A nanobody against an Arthrobacter cupin domain

The surface this nanobody covers on its target, a cupin domain-containing protein from Arthrobacter, runs from a proline-containing loop, across neighboring strands, to a patch of aromatic and acidic side chains. Every structure and binding outcome here is a prediction from computer-built interfaces, and none is measured.

Target sequence: MSVKTAEWFSAPGLELEHQPIPAADVLAGNPGTAIRELEPLDGASVGIWEMTPGTATDTEAEEVFVVLSGKARIEFLDTGDFLDIAAGDVVRLRAGQRTAWTVTQTLRTVYFASE

Starting nanobody: EVQLQASGGGLVQAGGSLRLSCAASGRTDEIYVMAWFRQAPGKEREFVTAITWSDGSTSYTDSVKGRFTISRDNAKNTVYLEMNSLKPEDTAVYYCATGPNRRGRRPSSASRYTYWGQGTQVTVSS

A model of the two together, with the target as the first chain:
Amino acid sequence: MSVKTAEWFSAPGLELEHQPIPAADVLAGNPGTAIRELEPLDGASVGIWEMTPGTATDTEAEEVFVVLSGKARIEFLDTGDFLDIAAGDVVRLRAGQRTAWTVTQTLRTVYFASE
Amino acid sequence: EVQLQASGGGLVQAGGSLRLSCAASGRTDEIYVMAWFRQAPGKEREFVTAITWSDGSTSYTDSVKGRFTISRDNAKNTVYLEMNSLKPEDTAVYYCATGPNRRGRRPSSASRYTYWGQGTQVTVSS
Repeated sequence: MSVKTAEWFSAPGLELEHQPIPAADVLAGNPGTAIRELEPLDGASVGIWEMTPGTATDTEAEEVFVVLSGKARIEFLDTGDFLDIAAGDVVRLRAGQRTAWTVTQTLRTVYFASE
Repeated sequence: EVQLQASGGGLVQAGGSLRLSCAASGRTDEIYVMAWFRQAPGKEREFVTAITWSDGSTSYTDSVKGRFTISRDNAKNTVYLEMNSLKPEDTAVYYCATGPNRRGRRPSSASRYTYWGQGTQVTVSS
């Protein structure tokens, strides 16, 4: 999106195109993910991310995200700890964490990640 | 699983041009982004350029901006790297890579990419 004074758009209203999660990472259901990447901030990656219902594993990047909508559980596979997350929650993930995400209501987030 | 076949490398004099191709096959519904990386002898692999499959948006490392162009062909599941004004420092094995959408990783990060081709040699003589 291009604006004259500042850039803005409605993240909850943004239409996103989903792709299936690779089968090797799917534990249950047929979840998909979508992403809208934004211009980086001082080298940090910024974007909108969404996952539809299902369970899938991932290896995390160093990031903070804010949940805009939906419900999910994040299980941290190395420790057995978990978080139940919903709109308004702010989560910090560490690079290399092995996770399983179980989404029960399509989860949309804004993320900020360092590289 | 996605298989990638890179081709089009060769020997060219400085100032010359080459066009590389990377054809994808297999589970092409797992493709979100495709990229070129390169590795010169004795150096670490470095990012060259990437294109997002869905909207065609591109990124380039600074040293190739204005000289290299990445493009895609929907019908062939293929990306191209058009390399112009080649310099001896562009000499490297060029690898194509691809992967699904992933948050939190830049197109310039090798960790963004799940599948890698075998590479094609580009040699630029002075």

Residues are numbered sequentially along each chain, without an antibody numbering scheme. Substitutions are always in the binder, mostly in its loops CDR1, CDR2 and CDR3. Each candidate is made from, and compared with, the running best, initially the starting nanobody.

Q: Binder G104, in CDR3, lies lightly against target S45, A61, Y111, A113 and E115. True or false: G104T changes predicted binding very little.

A: False; predicted binding deteriorates sharply, and the candidate is dropped. No reliable bound arrangement emerges. Glycine has no side chain and allows unusual backbone angles, so branched threonine may crowd the site or strain the loop.

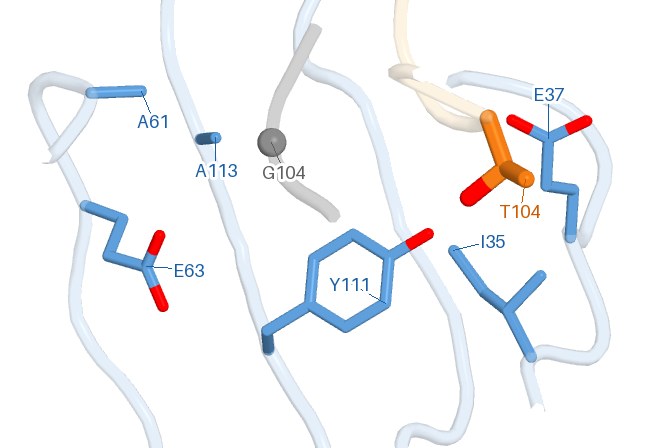
G104T laid onto the earlier design's pose near target A61, Y111 and A113, with the old side chain gray, the new one orange and target residues blue. These views use one predicted model apiece and draw its polar contacts as dashes; only those that persist from model to model count as bonds in the text.

Q: Binder Y32, in CDR1, rests on target Q19 and I35, while R102, in CDR3, forms a salt bridge with target D58. Is the binder expected to attach better after Y32H + R102E?

A: No, it is predicted to attach far less well, with no dependable placement, and the running best stands. Glutamate could repel target D58, and histidine offers a smaller, more polar ring. Either might be responsible.

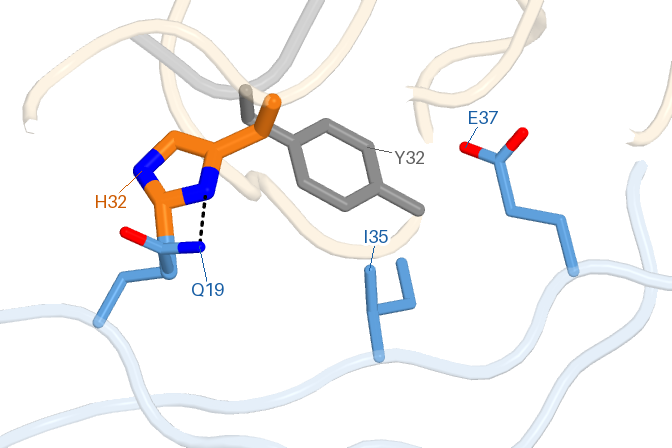
Y32H with target Q19, I35 and E37.

Q: Starting from those same contacts of binder Y32 and R102, is Y32W + R102K harmful or helpful to the modelled complex?

A: Harmful, in the prediction, so neither is kept. The binder's position becomes uncertain. Lysine preserves the positive charge, which makes the bulkier tryptophan a plausible culprit, though the pair does not separate them.

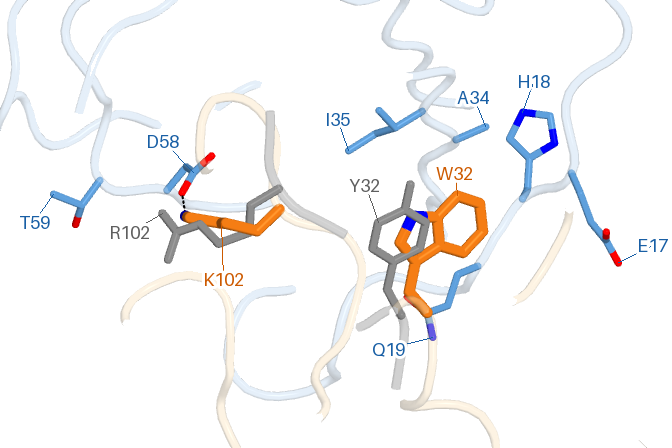
Y32W + R102K with target residues including Q19, I35 and D58.

Q: Binder D29, in CDR1, grazes target Q19 and P20; A110 and T114, in CDR3, have no lasting target contact. True or false: D29S + A110E + T114D leaves computed binding nearly unchanged.

A: False; computed binding deteriorates, and the candidate is set aside. It yields no trustworthy contacts to explain the loss. Possibly the added negative charge on CDR3 suits the acidic target surface poorly.

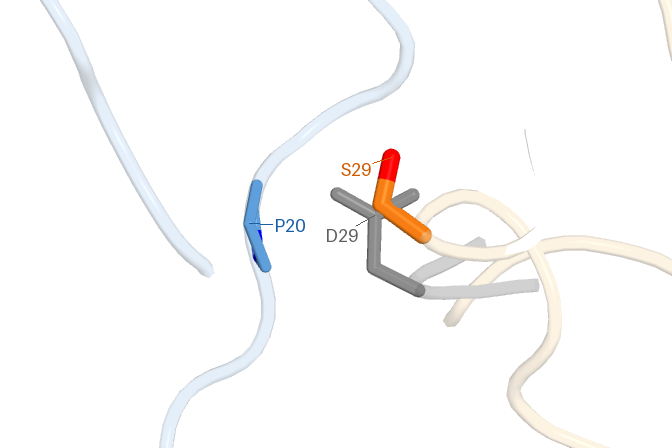
D29S beside target P20.

Q: Binder D29 skims target Q19 and P20, its CDR1 neighbor E30 lies against target P22, and R102 pairs with target D58. After D29E + E30W + R102K, should the binder attach better?

A: Yes, it is predicted to attach better and becomes the running best. Binder E29 makes a backbone hydrogen bond with target Q19, W30 sits on target P22, and K102 keeps the salt bridge. Aromatic rings stack well on proline, so tryptophan may contribute, but credit belongs to the set.

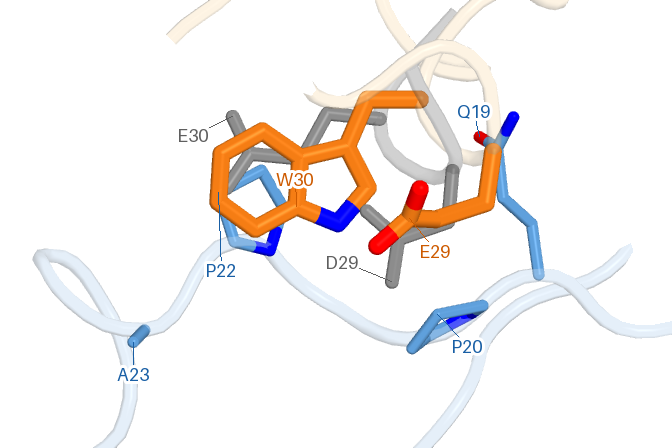
E30W and D29E with target Q19, P20, P22 and A23.

Q: Binder S54, in CDR2, has no stable target contact. In CDR3, R103 nestles against target W49, E63, W101 and Y111, with salt bridges to E60 and E63. Binder R105 hydrogen-bonds to the backbone of target T59, leans on A61 and E115, and pairs with E115's charge. Is S54L + R103K + R105K harmful or helpful?

A: Very harmful, by prediction, and it is discarded without a credible bound pose. Lysine retains charge but lacks arginine's flat guanidinium group, which can stack on rings while donating several hydrogen bonds. That loss may matter, although S54L cannot be cleared.

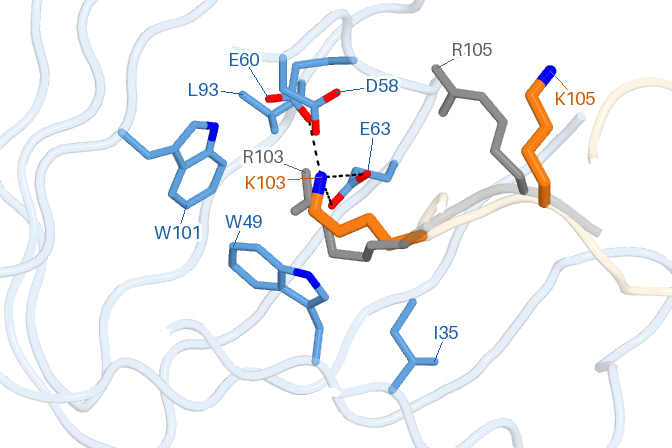
R103K and R105K with target residues including W49, E60, E63 and W101.

Q: Binder P100, in CDR3, sits against target P22. True or false: P100M makes little difference to predicted binding.

A: False; predicted binding falls steeply, and proline stays. The model cannot place this candidate reliably. Proline probably both fits against the target and stiffens CDR3, which long, flexible methionine cannot reproduce.

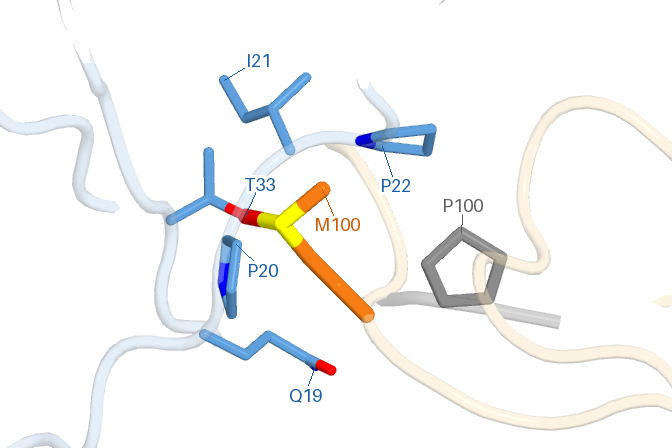
P100M with target Q19, P20, I21, P22 and T33.

Q: Binder R103 touches the rings of target W49, W101 and Y111 and pairs with E60 and E63. Can you say whether the modelled binder attaches better after R103N?

A: No, it is predicted to attach much less well, with no settled pose, so arginine remains. Asparagine is short and neutral, and presumably neither reaches into this site nor balances its glutamates. This lone substitution shows that position 103 itself matters to the prediction.

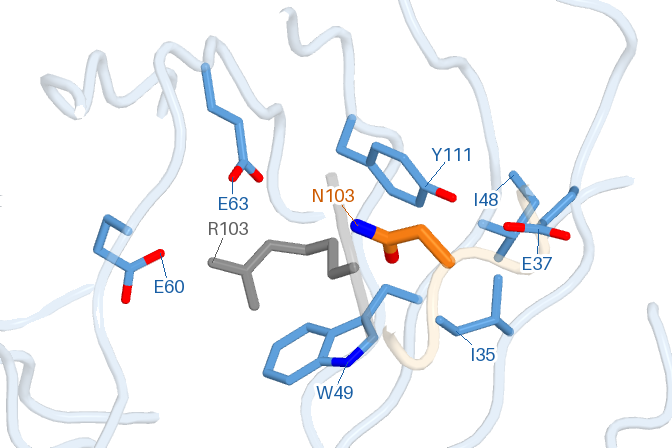
R103N laid onto the earlier design's pose near target W49, E60, E63 and Y111.

Q: Binder S54 makes no consistent target contact, and G104 brushes target S45, A61, Y111, A113 and E115. Is S54G + G104S harmful or helpful?

A: Strongly harmful in the model, which finds no convincing placement; the running best is unchanged. S54G could contribute, but the echo of G104T suggests that even a small side chain is unwelcome at 104.

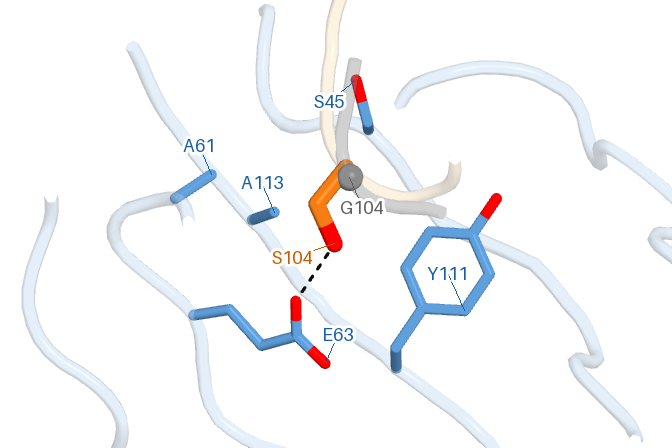
G104S with target S45, A61, E63, Y111 and A113.

Q: Binder N101, in CDR3, makes a backbone hydrogen bond with target Q19, hydrogen-bonds to the side chain and backbone of target T33, and lies on T33 and I35. True or false: N101D hardly alters expected binding.

A: False; expected binding worsens greatly, and the candidate, whose pose is uncertain, is dropped. Aspartate has nearly the same shape but loses the amide's hydrogen-bond donor and brings a charge, which is probably costly to bury beside target I35.

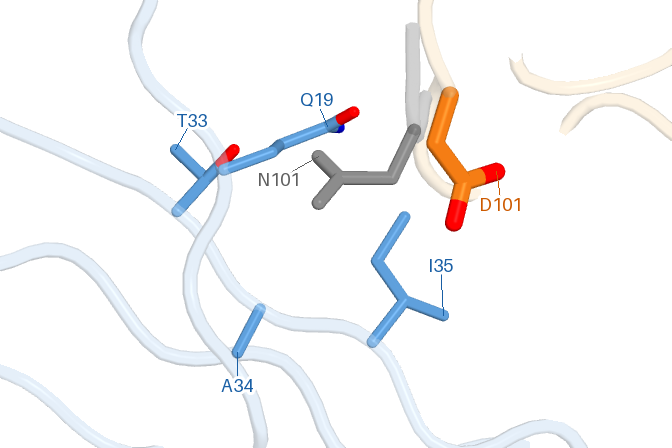
N101D with target Q19, T33, A34 and I35.

Q: Binder E29 has a backbone hydrogen bond with target Q19, Y32 now only skims target Q19, I35 and E37, and R112, in CDR3, currently holds no steady contact. Is attachment predicted to improve after E29Y + Y32D + R112H?

A: No, predicted attachment is far weaker, and none of these is kept. No pose can be trusted. Aspartate at 32 might be repelled by target E37, while histidine gives up positive charge, but individual effects remain unknown.

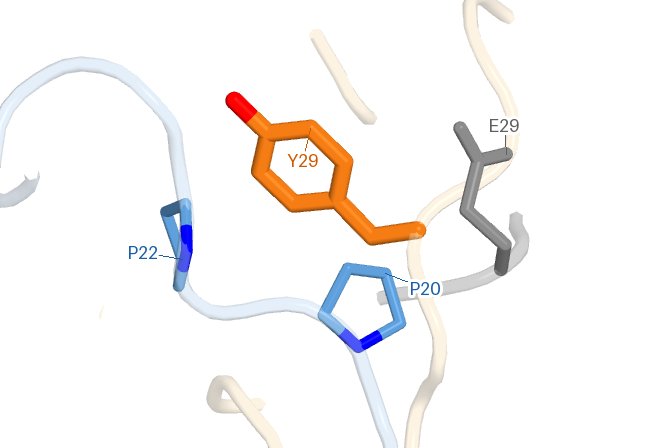
E29Y laid onto the earlier design's pose near target P20 and P22.

Q: Binder N101 hydrogen-bonds with target Q19 and T33 and rests on T33 and I35. Is N101I harmful or helpful?

A: Very helpful, by prediction, giving a new running best. Binder I101 keeps the backbone bond with target Q19 and fits against Q19, A34 and I35. Elsewhere, binder W30 gains contact with target P20, and Y32 settles on target I35 and hydrogen-bonds to E37. Nonpolar packing apparently outweighs the lost bonds to target T33, a reading that also fits aspartate's poor result.

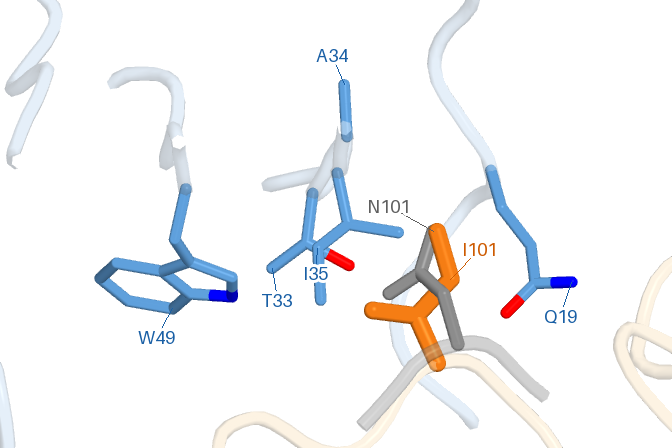
N101I with target Q19, T33, A34, I35 and W49.

Q: Neither binder V33, in CDR1, nor A110, in CDR3, touches the target consistently. True or false: V33A + A110K changes modelled binding very little.

A: False; modelled binding improves, and both are carried forward. Neither new residue makes a steady target contact, so contacts do not explain the gain. A shift in loop shape or long-range attraction to the acidic surface is possible.

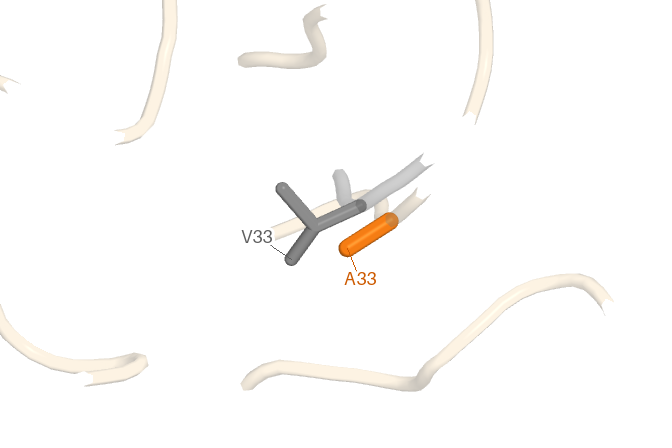
V33A, with no target residue close enough to draw.

Q: Binder W30 covers target P20 and P22 and hydrogen-bonds to P20's backbone. Binder T52, in CDR2, and S111, in CDR3, lack regular target contacts. Should the binder attach better after W30Y + T52I + S111A?

A: Yes, it is predicted to attach better, and this becomes the running best. Binder Y30 still covers both prolines and hydrogen-bonds to the backbone of target A23; I52 just reaches target E37, and A111 makes no steady contact. Binder R105 gains a bond to the backbone of target E60, while E29 loses its bond with target Q19. Tyrosine's ring and hydroxyl seem well matched here, though its share of the gain is not isolated.

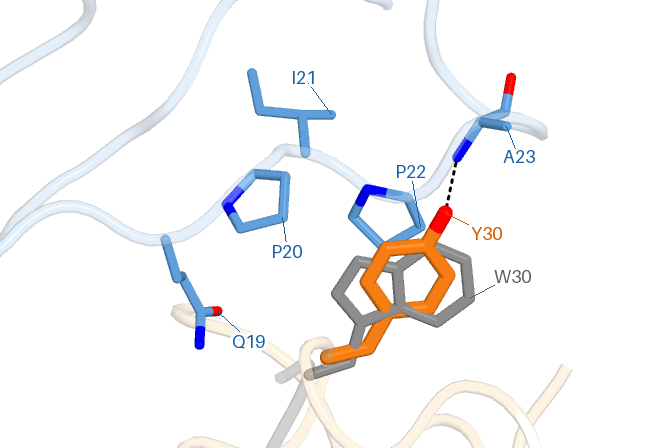
W30Y with target Q19, P20, I21, P22 and A23.

Q: Binder Y30 contacts target P20, P22 and A23. Binder I101 bonds with target Q19 and lies on Q19, T33, A34 and I35, while R103 occupies the aromatic, acidic site around target W49 and E63. Is Y30K + I101L + R103L harmful or helpful?

A: Severely harmful, as computed, and it is not kept. The binder has no well-defined pose. Leucine at 103 cannot form salt bridges, which could suffice given R103N, so little can be concluded about the other substitutions.

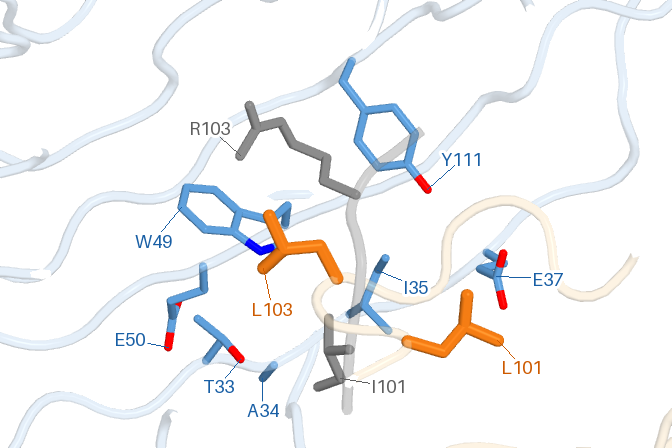
R103L and I101L laid onto the earlier design's pose near target I35, E37, W49 and Y111.

Q: Binder Y30 lies over target P20 and P22 and bonds to A23's backbone. True or false: Y30D has little effect on predicted binding.

A: False; predicted binding deteriorates, and tyrosine stays. Binder D30 only grazes target Q19 and P22. A short, charged side chain probably cannot cover the prolines as an aromatic ring does.

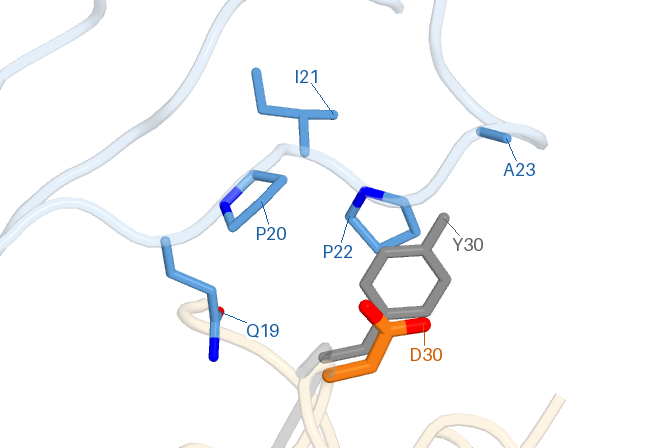
Y30D with target Q19, P20, I21, P22 and A23.

Q: Binder Y30 meets target P20, P22 and A23, R112 now forms a salt bridge with target E37, and Y115, in CDR3, lightly touches target P22. Is attachment expected to improve after Y30T + R112K + Y115R?

A: No, it is expected to weaken, and the running best holds. Binder T30 retains only target P22, K112 keeps the salt bridge, and R115 has no lasting contact. Binder I101 also loses its backbone bond with target Q19. Reduced coverage of the proline loop is a plausible cause, though the substitutions are not separated.

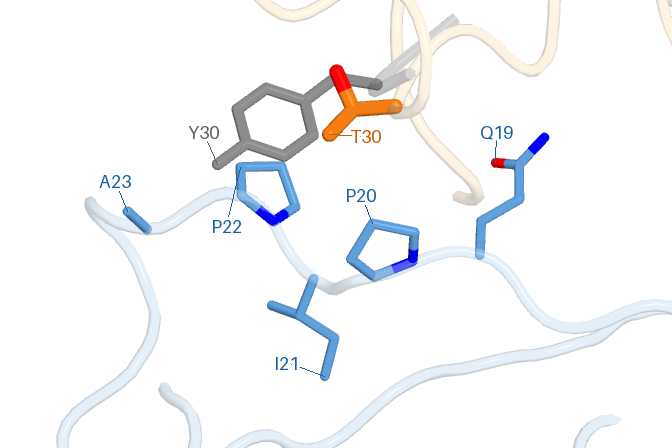
Y30T with target Q19, P20, I21, P22 and A23.

The overall best carries D29E + E30Y + V33A + T52I + N101I + R102K + A110K + S111A. It is predicted to bind far better than the starting nanobody, with a confidently modelled interface.

Final nanobody: EVQLQASGGGLVQAGGSLRLSCAASGRTEYIYAMAWFRQAPGKEREFVTAIIWSDGSTSYTDSVKGRFTISRDNAKNTVYLEMNSLKPEDTAVYYCATGPIKRGRRPSSKARYTYWGQGTQVTVSS

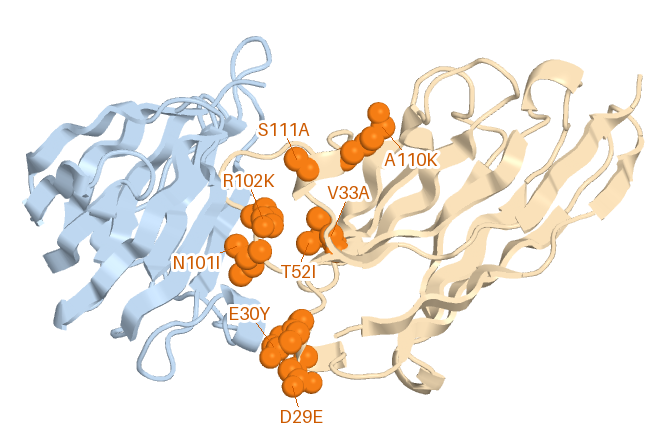
The whole final complex, with the target pale blue, the binder pale orange and side chains that differ from the start as orange spheres.

For this target, the predictions favor arginine at binder 103, among target W49, W101 and Y111 and paired with E60 and E63, followed by glycine at 104. They favor nonpolar isoleucine at binder 101 over target A34 and I35, proline at 100 against target P22, and an aromatic ring at 30 across target P20 and P22.

Supporting contacts, not tested individually, come from binder Y32 with target I35 and E37, I31 with target Q19, R105 with the backbone of target T59 and E60, R106 and S109 with target E115, and R112 with target E37. The predictions argue against replacing binder R103 or P100, adding a side chain at 104, and placing aspartate at 30 or 101. More tentatively, they discourage adding negative charge elsewhere in CDR3.